The target was ThiS, a small sulfur-carrier protein of thiamine biosynthesis, from Actinomycetota. Its site spanned several strands and their adjoining loops, mixing hydrophobic side chains with charged, mostly acidic ones. All structures described here were modeled, so every effect on binding should be read as a prediction rather than a measurement.

Target sequence: MIVVVNERRVEVEEQTTVAALLQSLGFPDRGIAVALDLAVLPRSDWATELSEGDRLEVVTAVQGG

Starting antibody Fv: VH: EVQLVQSGAEVKKPGASVKVSCKASGYTFTSYGIHWVRQAPGQGLEWIGYISIRFDKTTYARKFQGRVTMTADTSTSTVYMELSSLRSEDTAVYYCARDLSQGYPALLYWGQGTLVTVSS VL: DVQVTQSPSSLSASVGDRVTITCRSSQSSYLNFLPMPPSWYLHKPGKAPQLLIYEGSNRLSGVPDRFSGSGSGTDFTLTISSLQPEDFATYYCQQLLFIIFTFGQGTKVEIK

Here is the predicted structure of the unmutated complex.
């Protein structure tokens, strides 16, 4: 199935979780904020299974400025 | 056919609250979020916030934090926006709008608008 | 919070004129992925806003080809190549940063 991460189309297997997707794309496991379909997804909810067409926005906090 | 039908005009006193409804039809209600946007007389469009019905989560513009609450009733396919501690500057037309596609922030479908008047 | 500034705030034009409206966002303190290009709306009194352009340059089906969007980074432009009588309205750009929407203050296009 196809999902979108920061405007990039990504093919994933069915039942793929947000956590698994983030790991496979090489995002760090801390210092990021994640939104799924414009809803902030706290780390405790990263076991959420992805659906066809889901949109993720991932941002990293910048230390200093 | 996607439709968003809003509740009728309201007249309120300062300090009161108002609750505007937005009934959705013509699409899978839980698959799309609903935004609220207002326009005060002589002013531009102002985003109030967003409710994800799929995740039952809300995001509010900083200006409205603490005064706005958005809820959804999936049994009636209706979203509500409640604005409390009303002031005269809250006089505006309030719109609900649905995004173009899941989570994409282009507002394709709009309700007809609800005039809220706050006067002494 | 991000500020979105349109320029000009108003303009007077005649039917047939080329009109250019700009939309500029303030820079974020985050080094995020590229910001989403803006959406553009037309708004007439007594009516709901009408989506014209999404993702900076994609014209919505049914929108006349005289409307075009362009730009990159923090600076974006809506162009009306030959203004028509129905185009006298207020135009808004709208941007997204992470999960926060921001509308520009609007550009009123009036008949000269």
């Amino acid at each position: 199935m196809i999902v979108v991460v920061n405007e990039r189309r990504v093919e994933v297997e069915e039942q793929t979780t947000v956590a698994a997707l983030l790991q496979s794309l090489g995002f760090p496991d801390r210092g990021i904020a994640v939104a799924l379909d414009l809803a902030v997804l706290p780390r405790s909810d990263w076991a959420t299974e992805l659906s066809e067409g889901d949109r993720l926005e991932v941002v990293t906090a910048v230390q200093g400025g | 056919e996607v439709q968003l039908v809003q509740s009728g005009a309201e007249v309120k006193k300062p300090g009161a609250s108002v609750k505007v409804s937005c009934k959705a039809s013509g699409y899978t209600f839980t698959s799309y979020g609903i935004h609220w946007v207002r326009q005060a007389p002589g002013q531009g469009l102002e985003w109030i916030g967003y409710i994800s019905i799929r995740f039952d989560k809300t995001t509010y513009a900083r200006k409205f934090q603490g005064r706005v609450t958005m809820t959804a009733d999936t049994s009636t396919s209706t979203v509500y926006m409640e604005l409390s501690s009303l002031r005269s500057e809250d006089t505006a037309v309030y719109y609900c709008a649905r995004d173009l596609s899941q989570g994409y922030p282009a507002l394709l479908y709009w309700g007809q608008g609800t005039l809220v008047t706050v006067s002494s | 919070d991000v500020q979105v500034t349109q320029s000009p705030s108003s303009l007077s034009a005649s039917v047939g004129d080329r009109v250019t409206i700009t939309c500029r966002s303030s820079q974020s303190s985050y080094l995020n992925f590229l910001p989403m290009p803006p959406s553009w709306y037309l708004h007439k009194p007594g009516k709901a806003p009408q989506l014209l352009i999404y993702e900076g340059s994609n014209r919505l089906s049914g929108v006349p080809d005289r409307f075009s969007g362009s730009g990159s980074g923090t600076d974006f432009t809506l162009t009306i190549s030959s203004l028509q009588p129905e185009d006298f309205a207020t135009y808004y750009c709208q941007q997204l940063l992470f999960i926060i929407f921001t509308f520009g203050q609007g550009t009123k296009v009036e008949i000269k």

HC and LC denote the binder's heavy and light chains, each numbered sequentially. In the starting design, CDR-H2 lay against the target loop around Asp37, CDR-H3 near target Arg55, and CDR-L1 by target Glu7, Val59 and Val62. CDR-L3 covered target Leu38 and the neighboring strands.

The first mutant was HC Q102K in CDR-H3, where the glutamine only grazed target Asp37, Asp54 and Arg55. It was a better predicted binder than the start and became the running best. HC Lys102 formed a salt bridge with target Asp54 and a hydrogen bond to the backbone of Glu52, suggesting that a long, positive side chain suited this acidic loop.

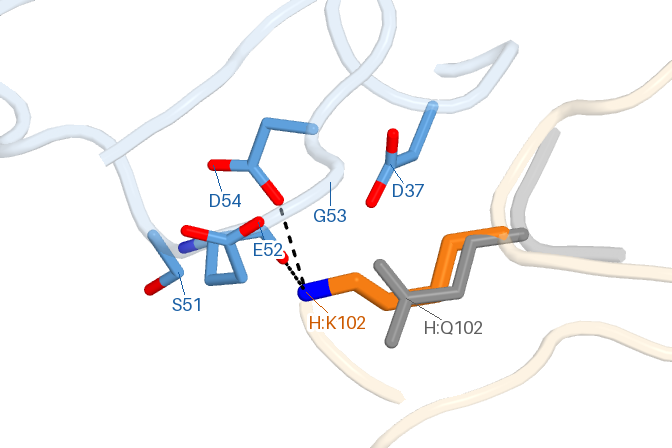
HC Q102K is shown with the old side chain in gray, the new one in orange, and target residues, including Glu52 and Asp54, in blue. Dashes in these pictures mark polar contacts in a single prediction; the text goes by what most predictions agree on, which may be fewer bonds.

HC D99G removed a CDR-H3 aspartate that lightly touched target Leu38. Predicted binding was essentially unchanged, and the substitution was not kept. The glycine made no lasting target contact, and the aspartate had probably contributed little.

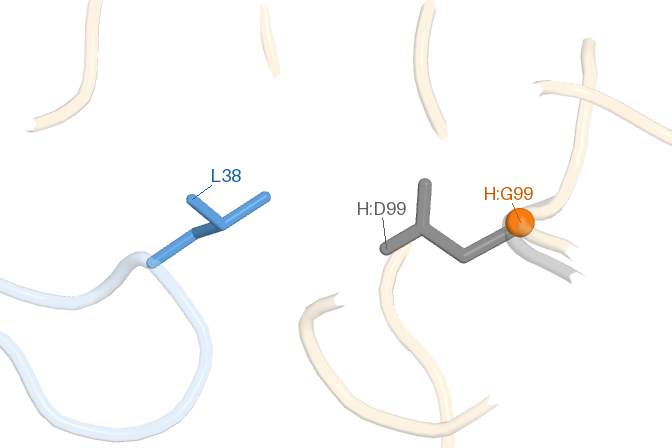
HC D99G is shown beside target Leu38.

In CDR-H2, HC T59L replaced a threonine that also brushed target Leu38. The result was a poorer predicted binder than the running best. The leucine found no stable partner on the target, and so small a change in contacts did not explain the decline.

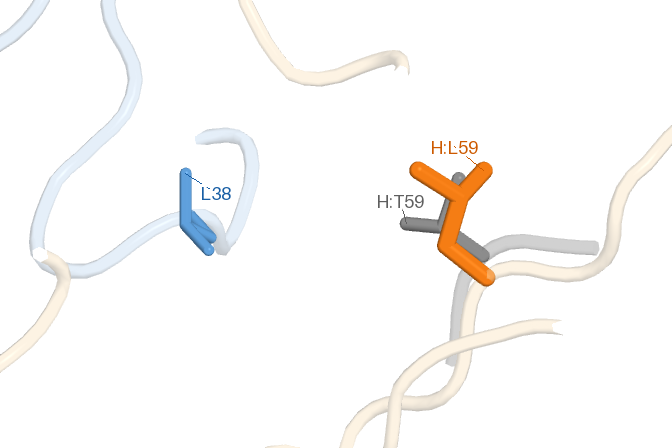
HC T59L is shown with target Leu38.

HC K102S exchanged the lysine that engaged target Asp54 and the Glu52 backbone. This mutant was a poorer predicted binder, so lysine stayed. Serine hydrogen-bonded to target Asp37 instead, but like the original glutamine it lacked the charge that apparently made this position useful.

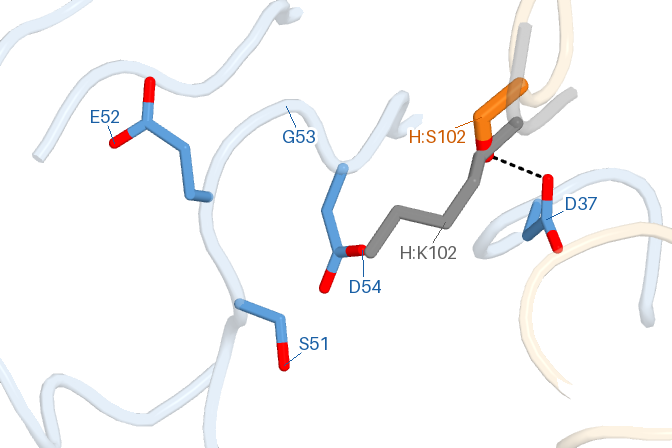
HC K102S is shown near target Asp37, Glu52 and Asp54.

Next along CDR-H3, HC G103S added a side chain where glycine had marginal contact with target Asp37, Leu38 and Arg55. A far better predicted binder resulted, and it became the running best. HC Ser103 hydrogen-bonded to the backbone of target Gly53 through both its backbone and its hydroxyl, and its backbone also bonded to target Arg55. Elsewhere, HC Tyr50 and Ser52 gained hydrogen bonds to target Asp37, while HC Arg54 lost its salt bridge to that residue and HC Tyr104 stopped resting against target Arg55. The serine probably anchored the loop, although the wider rearrangement may have contributed.

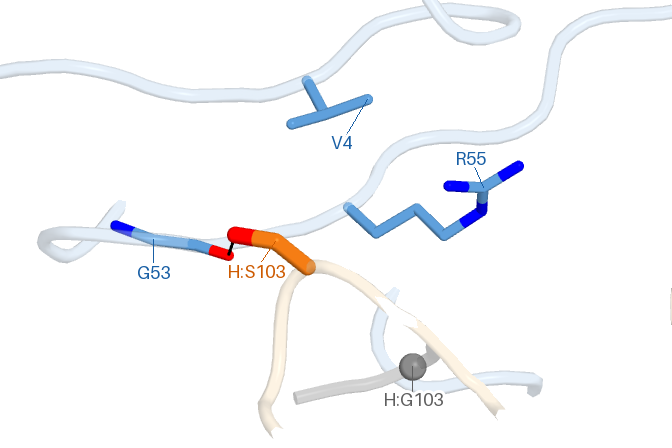
HC G103S is shown with target Val4, Gly53 and Arg55, the old binder superimposed on the new pose.

HC F55G removed a CDR-H2 ring that lay against target Leu36, Asp37 and Thr48. The mutant was a far poorer predicted binder than the running best. Glycine had no steady contact there, and new packing between HC Pro105 and target Leu38 did not compensate. Lost hydrophobic surface was the likely cause, perhaps along with a more flexible loop.

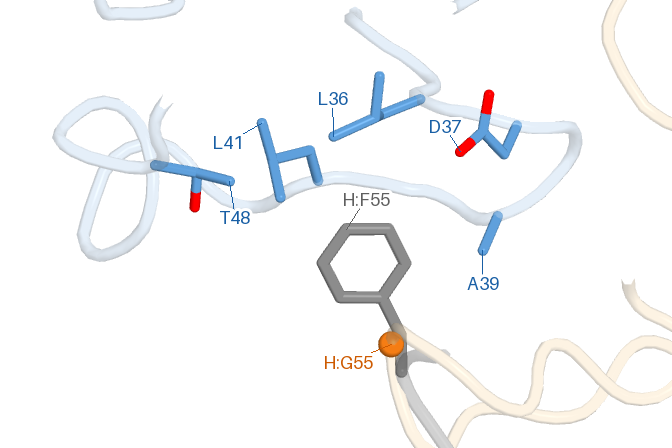
HC F55G is shown among target Leu36, Asp37 and Thr48.

The adjacent substitution, HC R54N, replaced an arginine that formed a salt bridge with target Asp54 and a hydrogen bond to the Glu49 backbone. This too gave a far poorer predicted binder. Asparagine, shorter and neutral, kept neither interaction, and HC Lys57 lost its hydrogen bond to the backbone of target Val40. Reach and positive charge again appeared to matter near target Asp54.

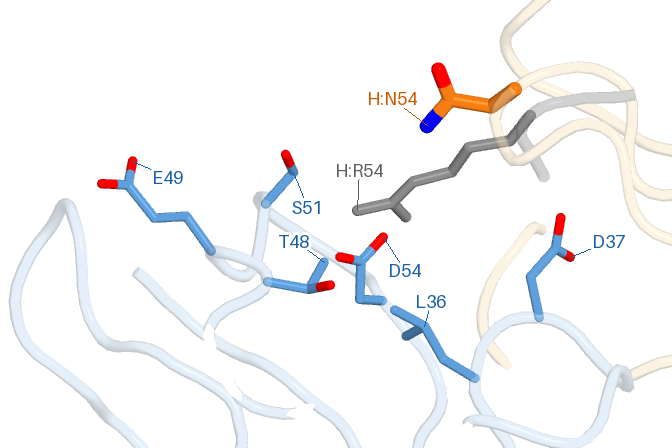
HC R54N is shown with target Asp37, Glu49 and Asp54.

HC G33F + HC Y104D + LC E55D altered three loops together. HC Gly33 in CDR-H1 had skimmed target Asp37, and HC Tyr104 in CDR-H3 had hydrogen-bonded to target Arg9. LC Glu55 in CDR-L2 had formed a salt bridge with target Arg55 while lying near the like-charged target Glu7. The combination was a far poorer predicted binder and was dropped. It could not be placed reliably on the target, so its contacts were unknown. Crowding by the phenylalanine or added negative charge near an acidic surface was plausible, but no single substitution could be blamed.

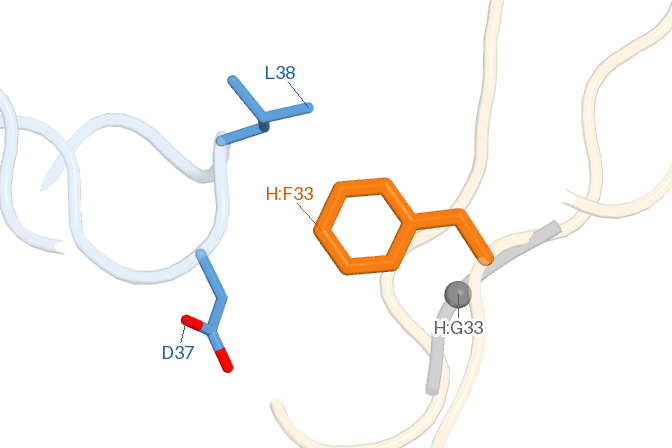
HC G33F is shown beside target Asp37 and Leu38.

LC Y30G + F33R + M36S changed CDR-L1. LC Tyr30 had made glancing contact with target Val62 and Gly64, LC Phe33 had rested on target Val59, and LC Met36 had only just reached target Glu7 and Arg55. This mutant was a better predicted binder, and all three substitutions entered the running best. LC Arg33 stayed against target Val59, hydrogen-bonded to Asn6 and formed salt bridges with Glu7 and Glu57, though it also approached the target's positive Arg55. LC Gly30 and the unchanged LC Asn32 made backbone-to-backbone hydrogen bonds with target Val62 and Thr60, respectively, while LC Ser36 merely grazed target Glu7. Charge complementarity and backbone pairing may both have helped, but the substitutions were not tested separately.

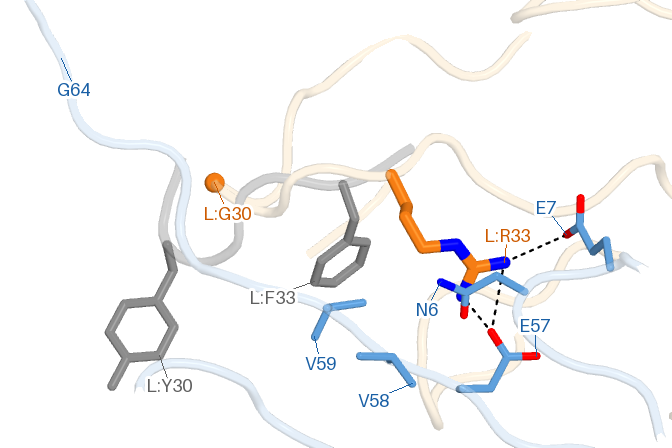
LC Y30G + F33R is shown with target Asn6, Glu7, Glu57, Val59 and Gly64.

LC G30P replaced the glycine whose backbone paired with that of target Val62. The mutant was a comparable predicted binder, and glycine was retained. Proline, which has no amide hydrogen, lost the bond and only brushed target Ala61 and Val62, suggesting that this bond was dispensable.

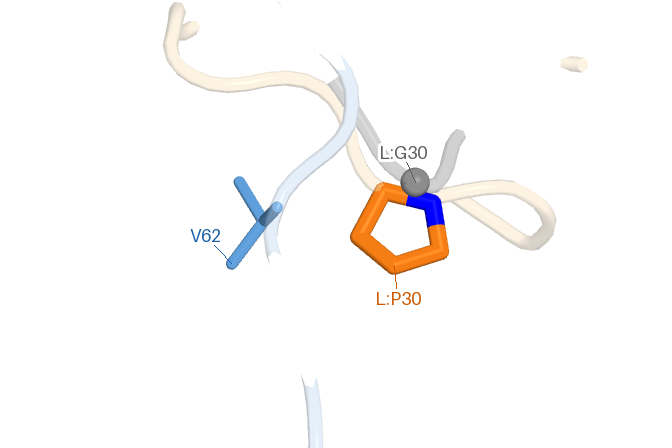
LC G30P is shown next to target Val62.

In CDR-L3, LC I99F enlarged a side chain that sat against target Leu38. The outcome was a poorer predicted binder than the running best. The new ring contacted target Leu38 and Val40, but LC Phe98 lost its own contact with Val40. The neighboring rings may have competed for the same space.

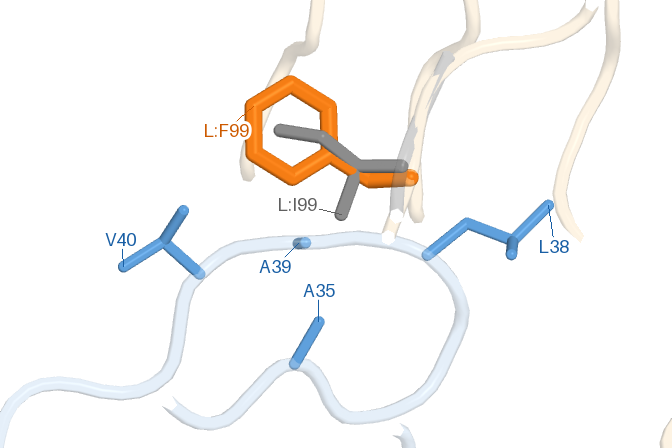
LC I99F is shown with target Ala35, Leu38, Ala39 and Val40.

HC S52D replaced the CDR-H2 serine that hydrogen-bonded to target Asp37. It produced a poorer predicted binder and was set aside. The new aspartate touched target Ala39 but placed its negative charge beside Asp37, which lost contacts with HC Tyr50 and Phe55. Repulsion probably outweighed the restored salt bridge between HC Arg54 and target Asp37.

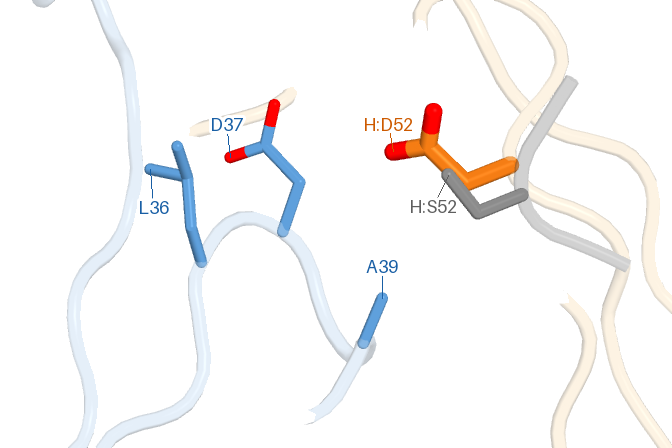
HC S52D is shown near target Leu36, Asp37 and Ala39.

LC G30V put a branched side chain on the CDR-L1 residue paired with the backbone of target Val62. This was neither a better nor a poorer predicted binder, and the running best stood. Valine preserved the backbone bond. LC Asn32 lost some hydrogen bonding to target Thr60 and shifted its packing from Val59 to Val62, while new packing elsewhere may have evened the balance.

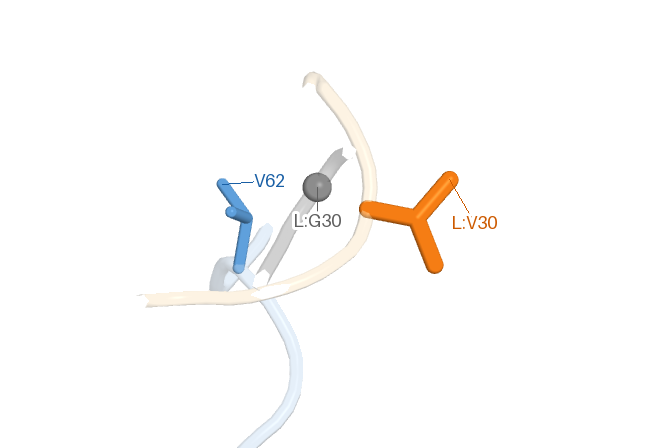
LC G30V is shown beside target Val62.

HC S103T added a methyl group to the serine bonded to target Gly53 and Arg55. The mutant was a similar predicted binder and was not carried forward. Threonine kept the same hydrogen bonds and also touched target Val4, which suggested that the shared hydroxyl mattered more than extra packing.

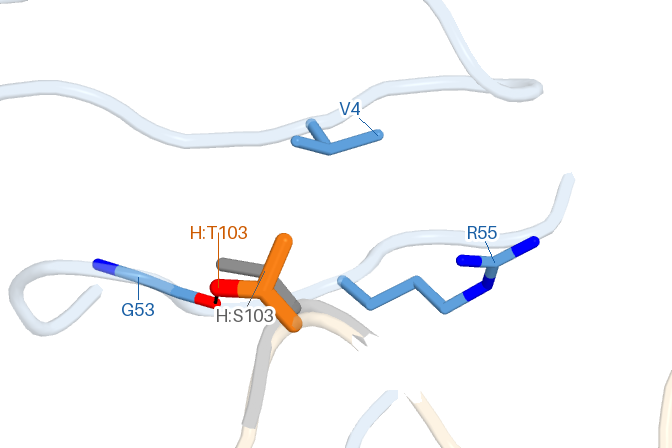
HC S103T is shown with target Val4, Gly53 and Arg55.

LC N32S shortened a CDR-L1 residue that lay against target Val59 and Thr60 and hydrogen-bonded to the latter. Predicted binding remained about the same, and asparagine stayed. Serine lost the Val59 contact and the backbone pairing but still bonded to the backbone and side chain of target Thr60, which apparently sufficed.

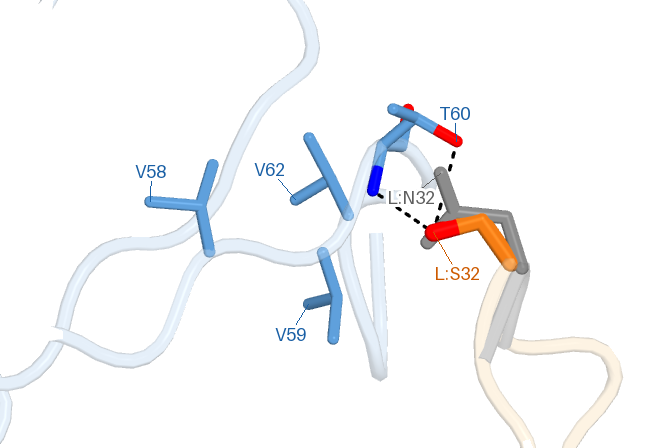
LC N32S is shown near target Val59, Thr60 and Val62.

The overall best design carried HC Q102K + G103S and LC Y30G + F33R + M36S. It was a far better predicted binder than the start, and its interface was modeled with confidence.

Final design: VH: EVQLVQSGAEVKKPGASVKVSCKASGYTFTSYGIHWVRQAPGQGLEWIGYISIRFDKTTYARKFQGRVTMTADTSTSTVYMELSSLRSEDTAVYYCARDLSKSYPALLYWGQGTLVTVSS VL: DVQVTQSPSSLSASVGDRVTITCRSSQSSGLNRLPSPPSWYLHKPGKAPQLLIYEGSNRLSGVPDRFSGSGSGTDFTLTISSLQPEDFATYYCQQLLFIIFTFGQGTKVEIK

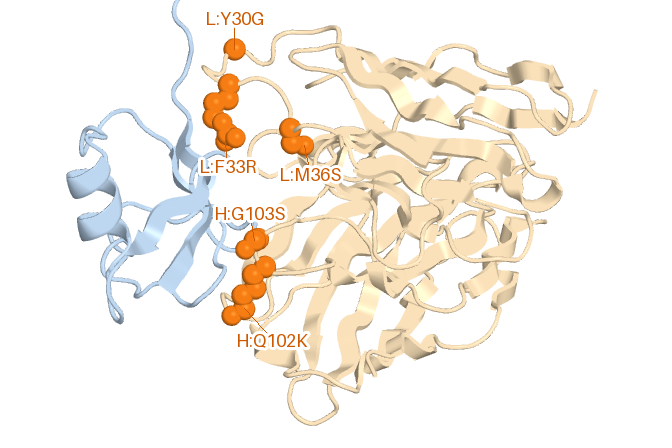
The final complex is shown with the target in pale blue, the binder in pale orange, and side chains that differ from the start as orange spheres.

Overall, the predictions favored long, positive side chains at HC 54 and 102 facing target Asp54, a small hydroxyl residue at HC 103 against the target Gly53 backbone, and an aromatic ring at HC 55 over target Leu36. Target Asp37 was met by neutral hydrogen-bond donors, HC Tyr50 and Ser52. Hydrophobic LC Leu96, Ile99 and Phe101 surrounded target Leu38, with LC Phe98 covering the adjacent strands. The favored CDR-L1 combination placed LC Arg33 between target Glu7 and Glu57. That loop accepted asparagine or serine at LC 32 and glycine, proline or valine at LC 30. The predictions disfavored negative charge beside target Asp37, shorter neutral residues facing target Asp54, loss of the HC 55 ring, phenylalanine at LC 99 and leucine at HC 59.